# Nanobody substitutions against a Burkholderiales copper-binding protein

The target is a copper-binding protein from Burkholderiales, and the binder is a nanobody.

Target sequence: MFSFFIRGLAIALLTLSTAFAQTTPIKPAASAASAPTAIEWVNGEITKLDAPRSRITLKHERIASIKMDAMTMPFKVKDKALLDGRKVGEKVQFVVRMDGGDLFITQLRSMP

Starting nanobody, numbered sequentially along the chain: EVQLVESGGGLVQAGGSLRLSCVASGITVGLNLLAWYRQPPGNERDWVATILSGLIAYADSVKGRFTVSRDNAKNTLYLQMNSLEPEDTATYYCWDRFNDIWGQGTLVTVSS

Modelled complex:
Amino acid sequence: MFSFFIRGLAIALLTLSTAFAQTTPIKPAASAASAPTAIEWVNGEITKLDAPRSRITLKHERIASIKMDAMTMPFKVKDKALLDGRKVGEKVQFVVRMDGGDLFITQLRSMP
Amino acid sequence: EVQLVESGGGLVQAGGSLRLSCVASGITVGLNLLAWYRQPPGNERDWVATILSGLIAYADSVKGRFTVSRDNAKNTLYLQMNSLEPEDTATYYCWDRFNDIWGQGTLVTVSS
Repeated sequence: MFSFFIRGLAIALLTLSTAFAQTTPIKPAASAASAPTAIEWVNGEITKLDAPRSRITLKHERIASIKMDAMTMPFKVKDKALLDGRKVGEKVQFVVRMDGGDLFITQLRSMP
Repeated sequence: EVQLVESGGGLVQAGGSLRLSCVASGITVGLNLLAWYRQPPGNERDWVATILSGLIAYADSVKGRFTVSRDNAKNTLYLQMNSLEPEDTATYYCWDRFNDIWGQGTLVTVSS
């Protein structure tokens, strides 16, 4: 019981040397647009809020990690609680992730 | 009125190539989030590829074989499909995320 648990832990640490950070260096030609390796906080302003449907529209600055120009677009939010207490016109910072062909906000905070 | 018209589908042998086109009207392709989806016979629609500004992303099953691109002068989205496999058999659709508009689809059949 304990012996394979210990071996699993040691092997997991070696496999956690995913030095490639889940993106392989021999990526397809489009891999340059893949997920960012570091957290990118993006500045934006809330222009529309639909908390019941987990949606928020942001006028945002360029998102360099995914080569997205500044624009206004609707985003889905993974956790509805991120939208609690938010208001249209509020300046915020957010983190976005591509999931299943669409863009989702995973973190959201007030602008300092 | 927004319209998307796919073309370029057909019958092709395994290992072959096809280039699909999606001609848009009522929107500007370079200013929109556009995606390719496919629906295998008797199955749900699956995400294939997304393009928005500089963002390009692919489903794992097509990475390295498919390339999405656009020609802004022709207001057209392309999907270059190489090294086709029988499991790539599907009706291929382009999707305009911002307007939630789908094309009518183009059938791709890959024979073994």

The structures and the binding effects described here are all computed, not measured; they are plausible, but they remain predictions.

## S53Y + L55V

This round makes two substitutions in the binder's CDR2, S53Y and L55V. The pair ranks lower than the parent, which stays unchanged. In the parent, the S53 side chain hydrogen-bonds to the backbone of target K67 and D69 and to the D69 side chain, while L55 packs against target M98 and L103. The model finds no dependable placement for the variant, so its new contacts cannot be read. Tyrosine is much bulkier than serine, which may disturb this small polar site, but the round does not separate the two changes.

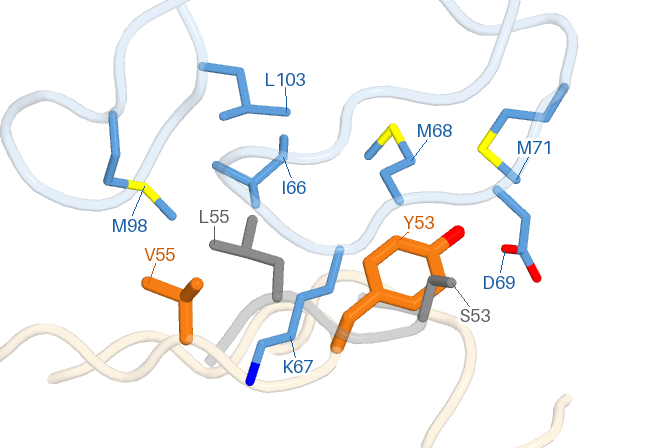
S53Y and L55V near target residues K67, D69, M98 and L103, with the old side chains gray, the new ones orange and the target's residues blue. Dashes in these pictures mark polar contacts in a single prediction; a bond that most other predictions lack is treated as absent in the text.

## T50I + L55M

T50I and L55M also fall in CDR2, and they too are tested on the starting design. The result is a predicted loss, and neither is carried forward. The parent's T50 side chain hydrogen-bonds to the backbone of target G101; L55 again packs on M98 and L103. The variant's placement is too uncertain to interpret. Isoleucine has no polar group in its side chain, so it cannot replace the threonine's hydrogen bond, a likely contributor to the loss. The part played by L55M is unresolved.

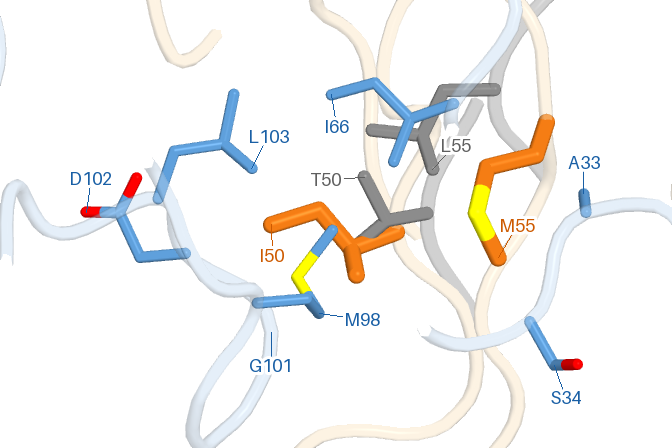
T50I and L55M, with the variant laid onto the earlier design's pose, near target residues M98, G101 and L103.

## G54R + Y58G

Here G54R and Y58G change two more CDR2 positions. The variant ranks about level with the parent, so the starting design is kept. Originally G54 shares a backbone-to-backbone hydrogen bond with target K67, and Y58 has no steady target contact. R54 gives up that bond and forms a salt bridge with target D69, but it also sits close to the like-charged R62. Elsewhere, as the pose shifts, binder W95 packs on target D102 and binder D100 pairs with target R53. Attraction and repulsion around R54 may partly offset each other.

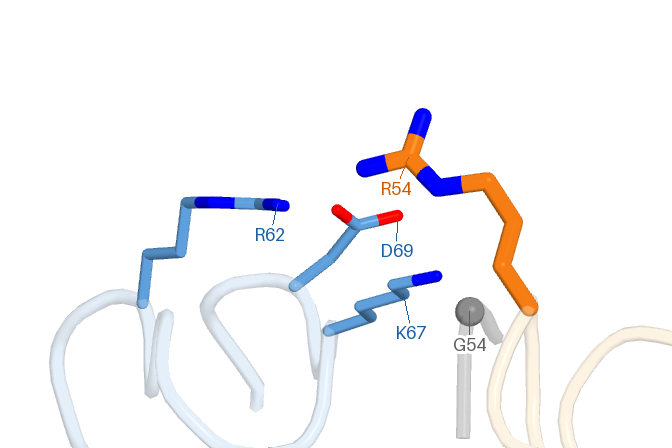
G54R near target residues R62, K67 and D69.

## G54S + I56Y

G54S and I56Y are the next CDR2 pair. Their predicted ranking is essentially that of the parent, and neither is kept. S54 makes only marginal contact with target K67, where G54 had a backbone hydrogen bond. Position 56 has no steady target contact as either isoleucine or tyrosine. The lost bond produces no clear predicted penalty, and the contacts do not show what compensates for it.

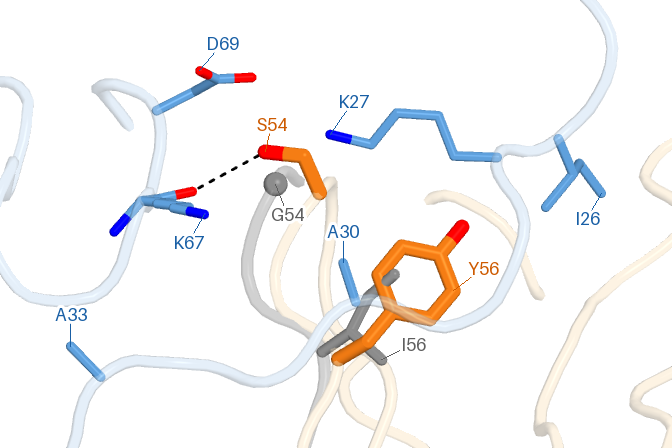
G54S and I56Y near target residues K67 and D69.

## S53E + F98D

This round joins S53E in CDR2 to F98D in CDR3. The double variant ranks lower, leaving the parent as it was. S53 begins with its hydrogen bonds to target K67 and D69, and F98 begins packed against target M71 and M73. No trustworthy pose emerges for the variant. Both new side chains are acidic: one would enter a site containing the acidic D69, the other a site lined by nonpolar methionines. Either mismatch could contribute, and the round cannot apportion the loss.

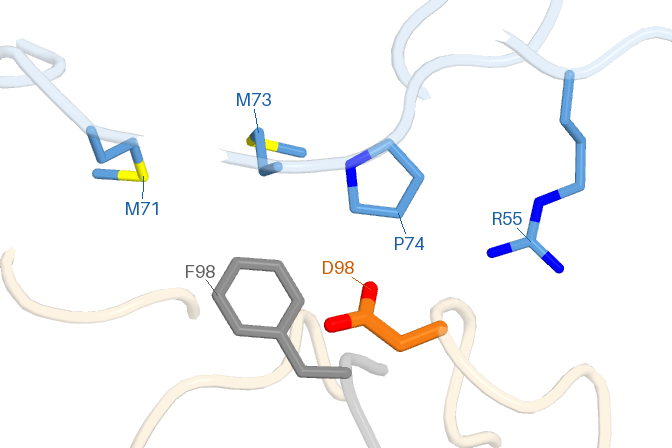
F98D near target residues R55, M71, M73 and P74.

## L52Y

L52Y is a single CDR2 substitution. It ranks about the same as the parent and is not adopted. L52 packs on target M68, M71 and M73; Y52 retains only the packing on M68. The pose also shifts, costing G54 its backbone hydrogen bond with K67 and L55 its packing on L103. Tyrosine's aromatic ring can still make nonpolar contact, which may help it hold M68, but the contacts do not explain why the overall ranking barely moves.

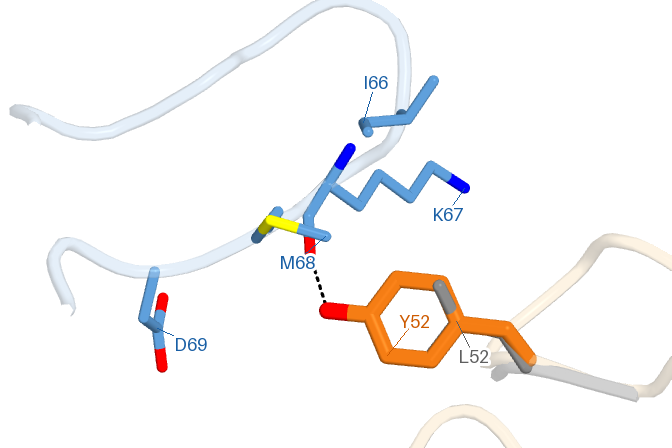
L52Y near target residues I66, K67, M68 and D69, with the old binder laid onto the new pose.

## L31R + F98V

L31R in CDR1 is combined with F98V in CDR3. The pair ranks higher than the starting design, and both substitutions are carried into the new parent. L31 had no steady target contact; R31 now lies at the edge of target D69 and M71. F98 packed on M71 and M73, whereas V98 makes only slight contact with P74. The pose shifts so that L52 packs on I66, but G54 loses its backbone bond with K67 and L55 its packing on L103. Arginine's positive charge suits the neighborhood of acidic D69, yet these contacts do not fully account for the gain or divide it between the substitutions.

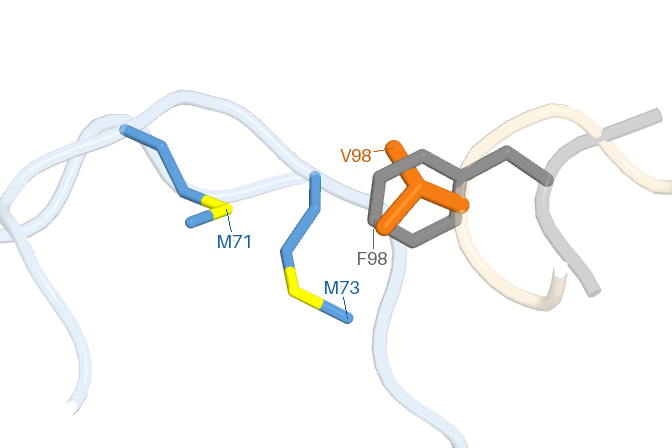
F98V near target residues M71 and M73.

## L33Y + R97M

L33Y in CDR1 and R97M in CDR3 are placed on the new parent. Together they bring a predicted loss and are left behind. L33 packs on target L103; Y33 instead packs on M68 and M71, and its side chain hydrogen-bonds to the D69 backbone. R97 has packed on D102, formed a salt bridge with it and hydrogen-bonded to the P74 backbone. M97 packs on L103 instead. The shifted pose gains a hydrogen bond from binder Y37 to D102, but loses L52's packing on I66 and S53's bond to the K67 backbone. Methionine has no charge with which to pair with D102, a plausible reason for the lower ranking.

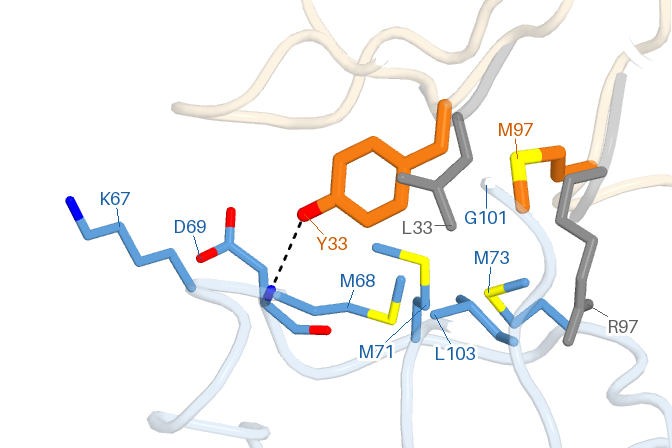
L33Y and R97M near target residues M68, M71, D69 and L103, with the old binder laid onto the new pose.

## L52D + G54S

Two CDR2 substitutions, L52D and G54S, are now made together. The variant ranks far lower, and the parent remains. L52 was packed on target I66 and M68, while G54 had only a glancing contact with K67. The new arrangement cannot be placed with confidence. Replacing a nonpolar leucine with charged aspartate beside I66 and M68 is a likely problem, though G54S is not tested separately here.

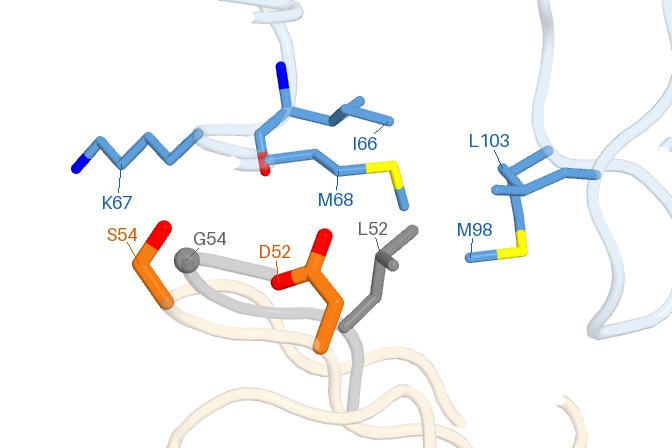
L52D and G54S, with the variant laid onto the earlier design's pose, near target residues I66, K67 and M68.

## R97H

R97H changes one CDR3 position. It ranks lower and is not retained. H97 keeps side-chain hydrogen bonds to the P74 backbone and to D102, and its own backbone hydrogen-bonds to target R55. What disappears is arginine's salt bridge with D102. The pose shift also removes L52's packing on I66 and S53's bond to the K67 backbone. Histidine is often neutral, so a weaker charge attraction to D102 may explain part of the predicted loss.

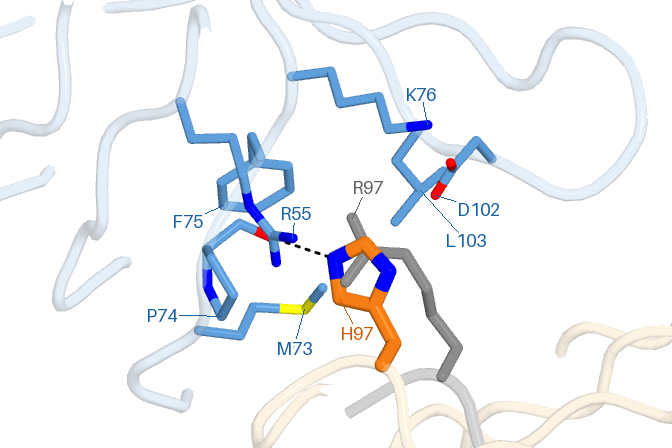
R97H near target residues R55, P74 and D102.

## S53R + G54D

S53R and G54D place two opposite charges side by side in CDR2. The pair ranks higher and becomes part of the parent, alongside L31R and F98V. S53 already packed on target K67 and hydrogen-bonded to its backbone. R53 keeps both contacts and adds a salt bridge with D69, although it lies near like-charged R62. D54 replaces G54's slight contact with a salt bridge to K67. The two new pairings of opposite charges plausibly support the gain, but their separate shares are unknown.

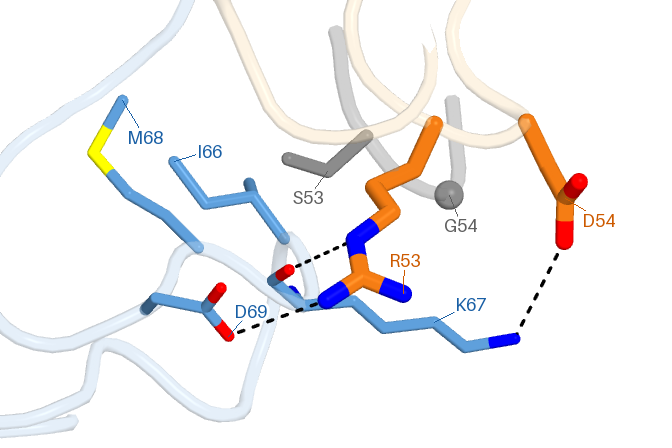
S53R and G54D near target residues I66, K67, M68 and D69.

## R97Q

R97Q is tested alone on this stronger-ranked parent. It produces a large predicted loss, so R97 stays. R97 pairs with target D102, packs on it and hydrogen-bonds to the P74 backbone. For Q97, the model offers no pose firm enough to describe. Glutamine is polar but uncharged: it could hydrogen-bond, but it cannot restore the salt bridge. That difference is a reasonable explanation for the drop.

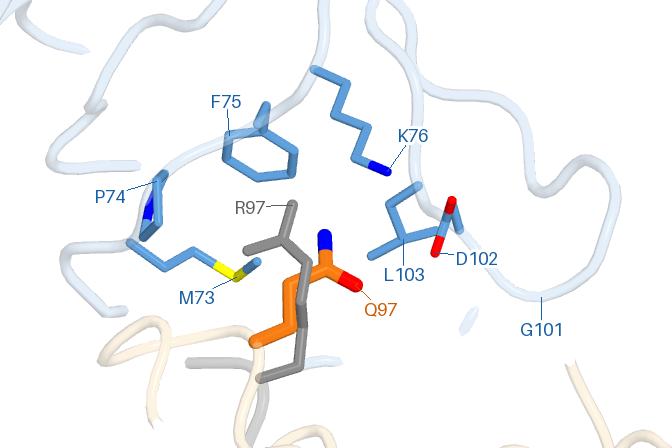
R97Q near target residues M73, P74 and D102.

## T50L

T50L is another single substitution, this time in CDR2. The variant ranks far lower, and T50 is retained. T50 packs on target G101 and uses its side chain to hydrogen-bond to that residue's backbone. The leucine variant has no reliably predicted placement. Leucine is nonpolar and cannot supply the missing hydrogen bond, which probably contributes to the loss.

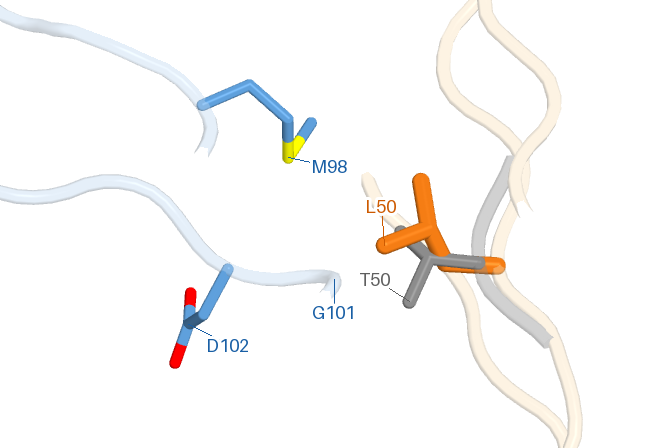
T50L, with the variant laid onto the earlier design's pose, near target residues M98, G101 and D102.

## D100E

D100E extends an acidic CDR3 side chain without changing its charge. It ranks far higher, and E100 joins the parent. D100 had no steady target contact, whereas E100 forms a salt bridge with target R55 and packs on P74. Binder R97 now also lies near R55, an unfavorable pairing of like charges. Glutamate's extra length plausibly lets its negative charge engage R55, and because this is the only substitution, the predicted gain belongs to it.

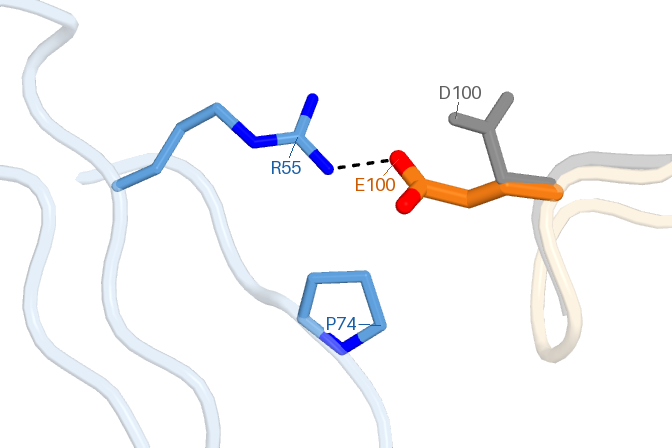
D100E near target residues R55 and P74.

## R97Y + V98E

R97Y and V98E alter neighboring CDR3 residues. The result ranks far below the parent, which is kept. R97 paired with D102, packed on M73 and D102, and bonded to the P74 backbone; V98 packed on M71 and M73. In a different pose, Y97 packs on M68 and E98 only grazes target M98. Tyrosine cannot supply arginine's positive charge, while glutamate brings charge to a nonpolar position. Both may matter, but their effects are not separated.

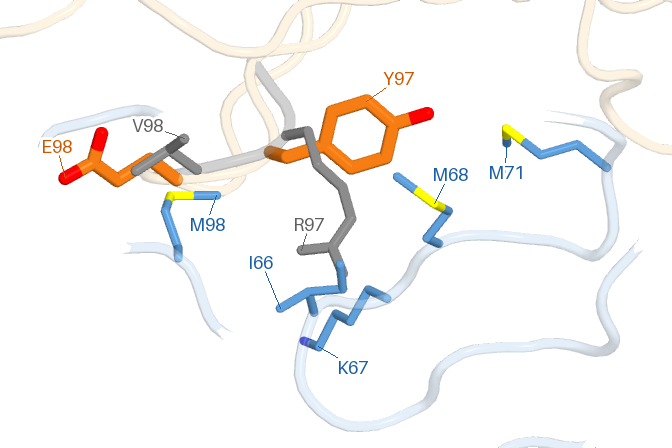
R97Y and V98E near target residues M68, M71 and M98, with the old binder laid onto the new pose.

## I56L + R97Y

I56L in CDR2 accompanies R97Y in CDR3. This combination ranks lower, and neither substitution advances. Position 56 has no steady target contact before or after. Y97 packs on target G101 and hydrogen-bonds to its backbone, but the D102 salt bridge is gone. The shifted pose also loses R31's salt bridge with D69 and T50's bond to the G101 backbone, while L33 exchanges packing on L103 for M73. Losing charge pairs is a plausible cause of the decline.

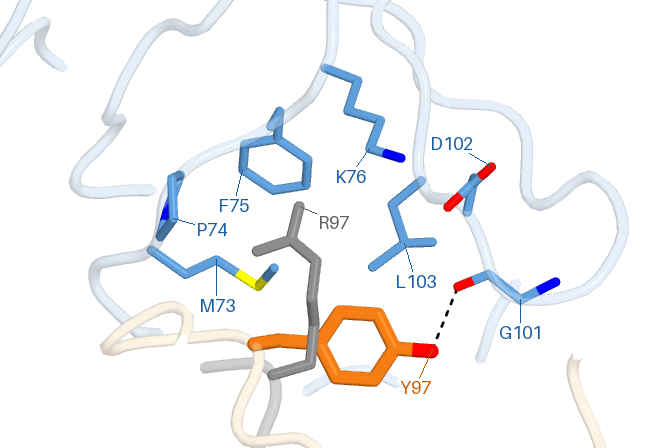
R97Y near target residues M73, P74, G101 and D102.

## L33I + R97Y

L33I in CDR1 is paired with R97Y. The predicted loss is large, and the parent does not change. I33 still packs on L103 and adds M73. Y97 packs on M73 and D102 and hydrogen-bonds to the L103 backbone, but has no salt bridge with D102; R53 also loses its packing on K67. The missing charge at position 97 may again contribute, although L33I prevents a clean assignment.

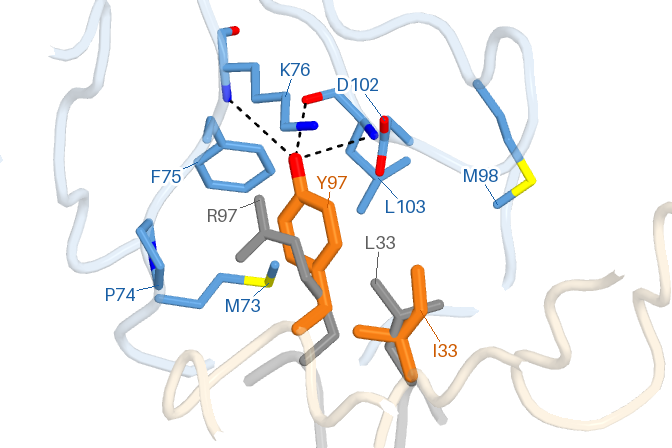
L33I and R97Y near target residues M73, D102 and L103.

## V98Q

V98Q changes only the CDR3 residue facing the methionines. It ranks far lower, so V98 remains. V98 packs on target M71 and M73; Q98 keeps only M73. Binder L52 gains packing on M98 and W95 gains packing on D102, yet these additions do not rescue the ranking. Glutamine's polar side chain is less suited than valine to this nonpolar surface, a likely reason for the loss.

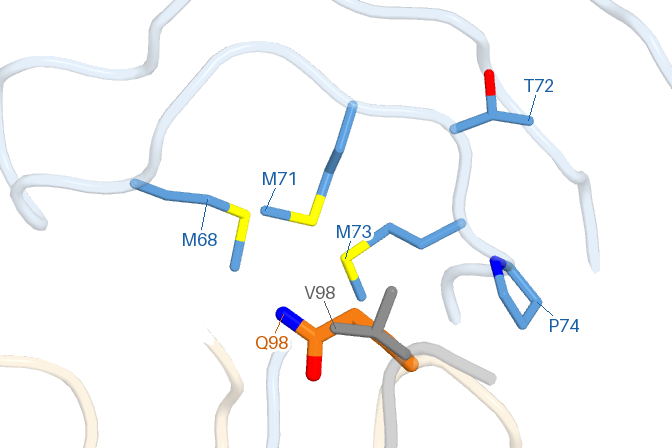
V98Q near target residues M71, M73 and P74.

## V98N + E100D

V98N and E100D combine two CDR3 substitutions. The variant ranks far lower, and both are set aside. N98 packs on M73 but no longer on M71. D100 only brushes R55, losing E100's salt bridge and its packing on P74. R97 gains a hydrogen bond to the L103 backbone and moves out of its close approach to R55. The shorter acid and the polar residue at 98 both plausibly weaken the fit, but their shares cannot be separated.

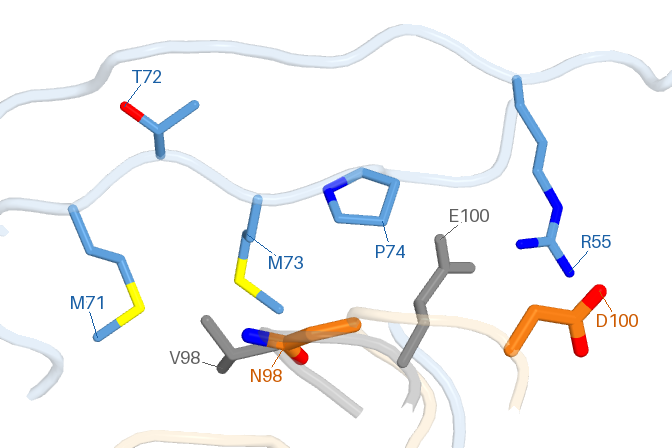
V98N and E100D near target residues R55, M71, M73 and P74.

## The best-ranked design

The overall best is the design reached with D100E. It carries L31R, S53R, G54D, F98V and D100E, and ranks far higher than the starting nanobody.

Final nanobody: EVQLVESGGGLVQAGGSLRLSCVASGITVGRNLLAWYRQPPGNERDWVATILRDLIAYADSVKGRFTVSRDNAKNTLYLQMNSLEPEDTATYYCWDRVNEIWGQGTLVTVSS

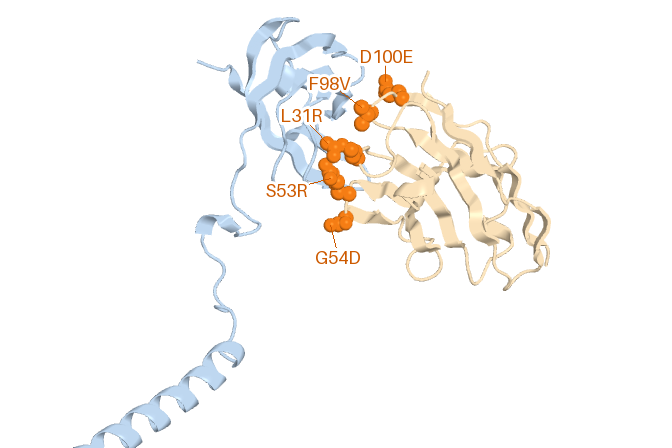
The whole final complex, with the target pale blue, the binder pale orange and the side chains that differ from the start shown as orange spheres.

## What this target wants from a binder

The predictions favor matching charges around a nonpolar center. At binder position 100, glutamate suits target R55; aspartate has the same charge but does not hold the contact as well. At 97, arginine suits D102. Histidine and glutamine each rank lower alone, and methionine and tyrosine do so in combinations, even where other contacts form.

In CDR2, arginine at 53 and aspartate at 54 work as a pair beside D69 and K67. Their individual value is unproven, as is that of R31, which came in with F98V. T50 is best kept for its hydrogen bond to the G101 backbone: leucine alone ranks far lower, and isoleucine falls lower with a partner.

Position 98 favors a nonpolar side chain against M71 and M73. Valine is the version carried forward, while glutamine alone brings a large predicted loss; acidic residues and asparagine also fare poorly in combinations. Position 52 likewise favors nonpolar contact with I66 and M68, tolerates tyrosine in the starting design, and looks poorly suited to aspartate.

L33, W47 and L55 complete the nonpolar contacts, against L103, the G100–G101 stretch and M98 respectively. W47 is never varied, and L33 and L55 change only alongside other residues, so keeping them is prudent rather than proven. The main things to avoid are removing the positive charge at 97, losing the hydrogen-bonding side chain at 50, and placing polar or acidic groups against the methionines.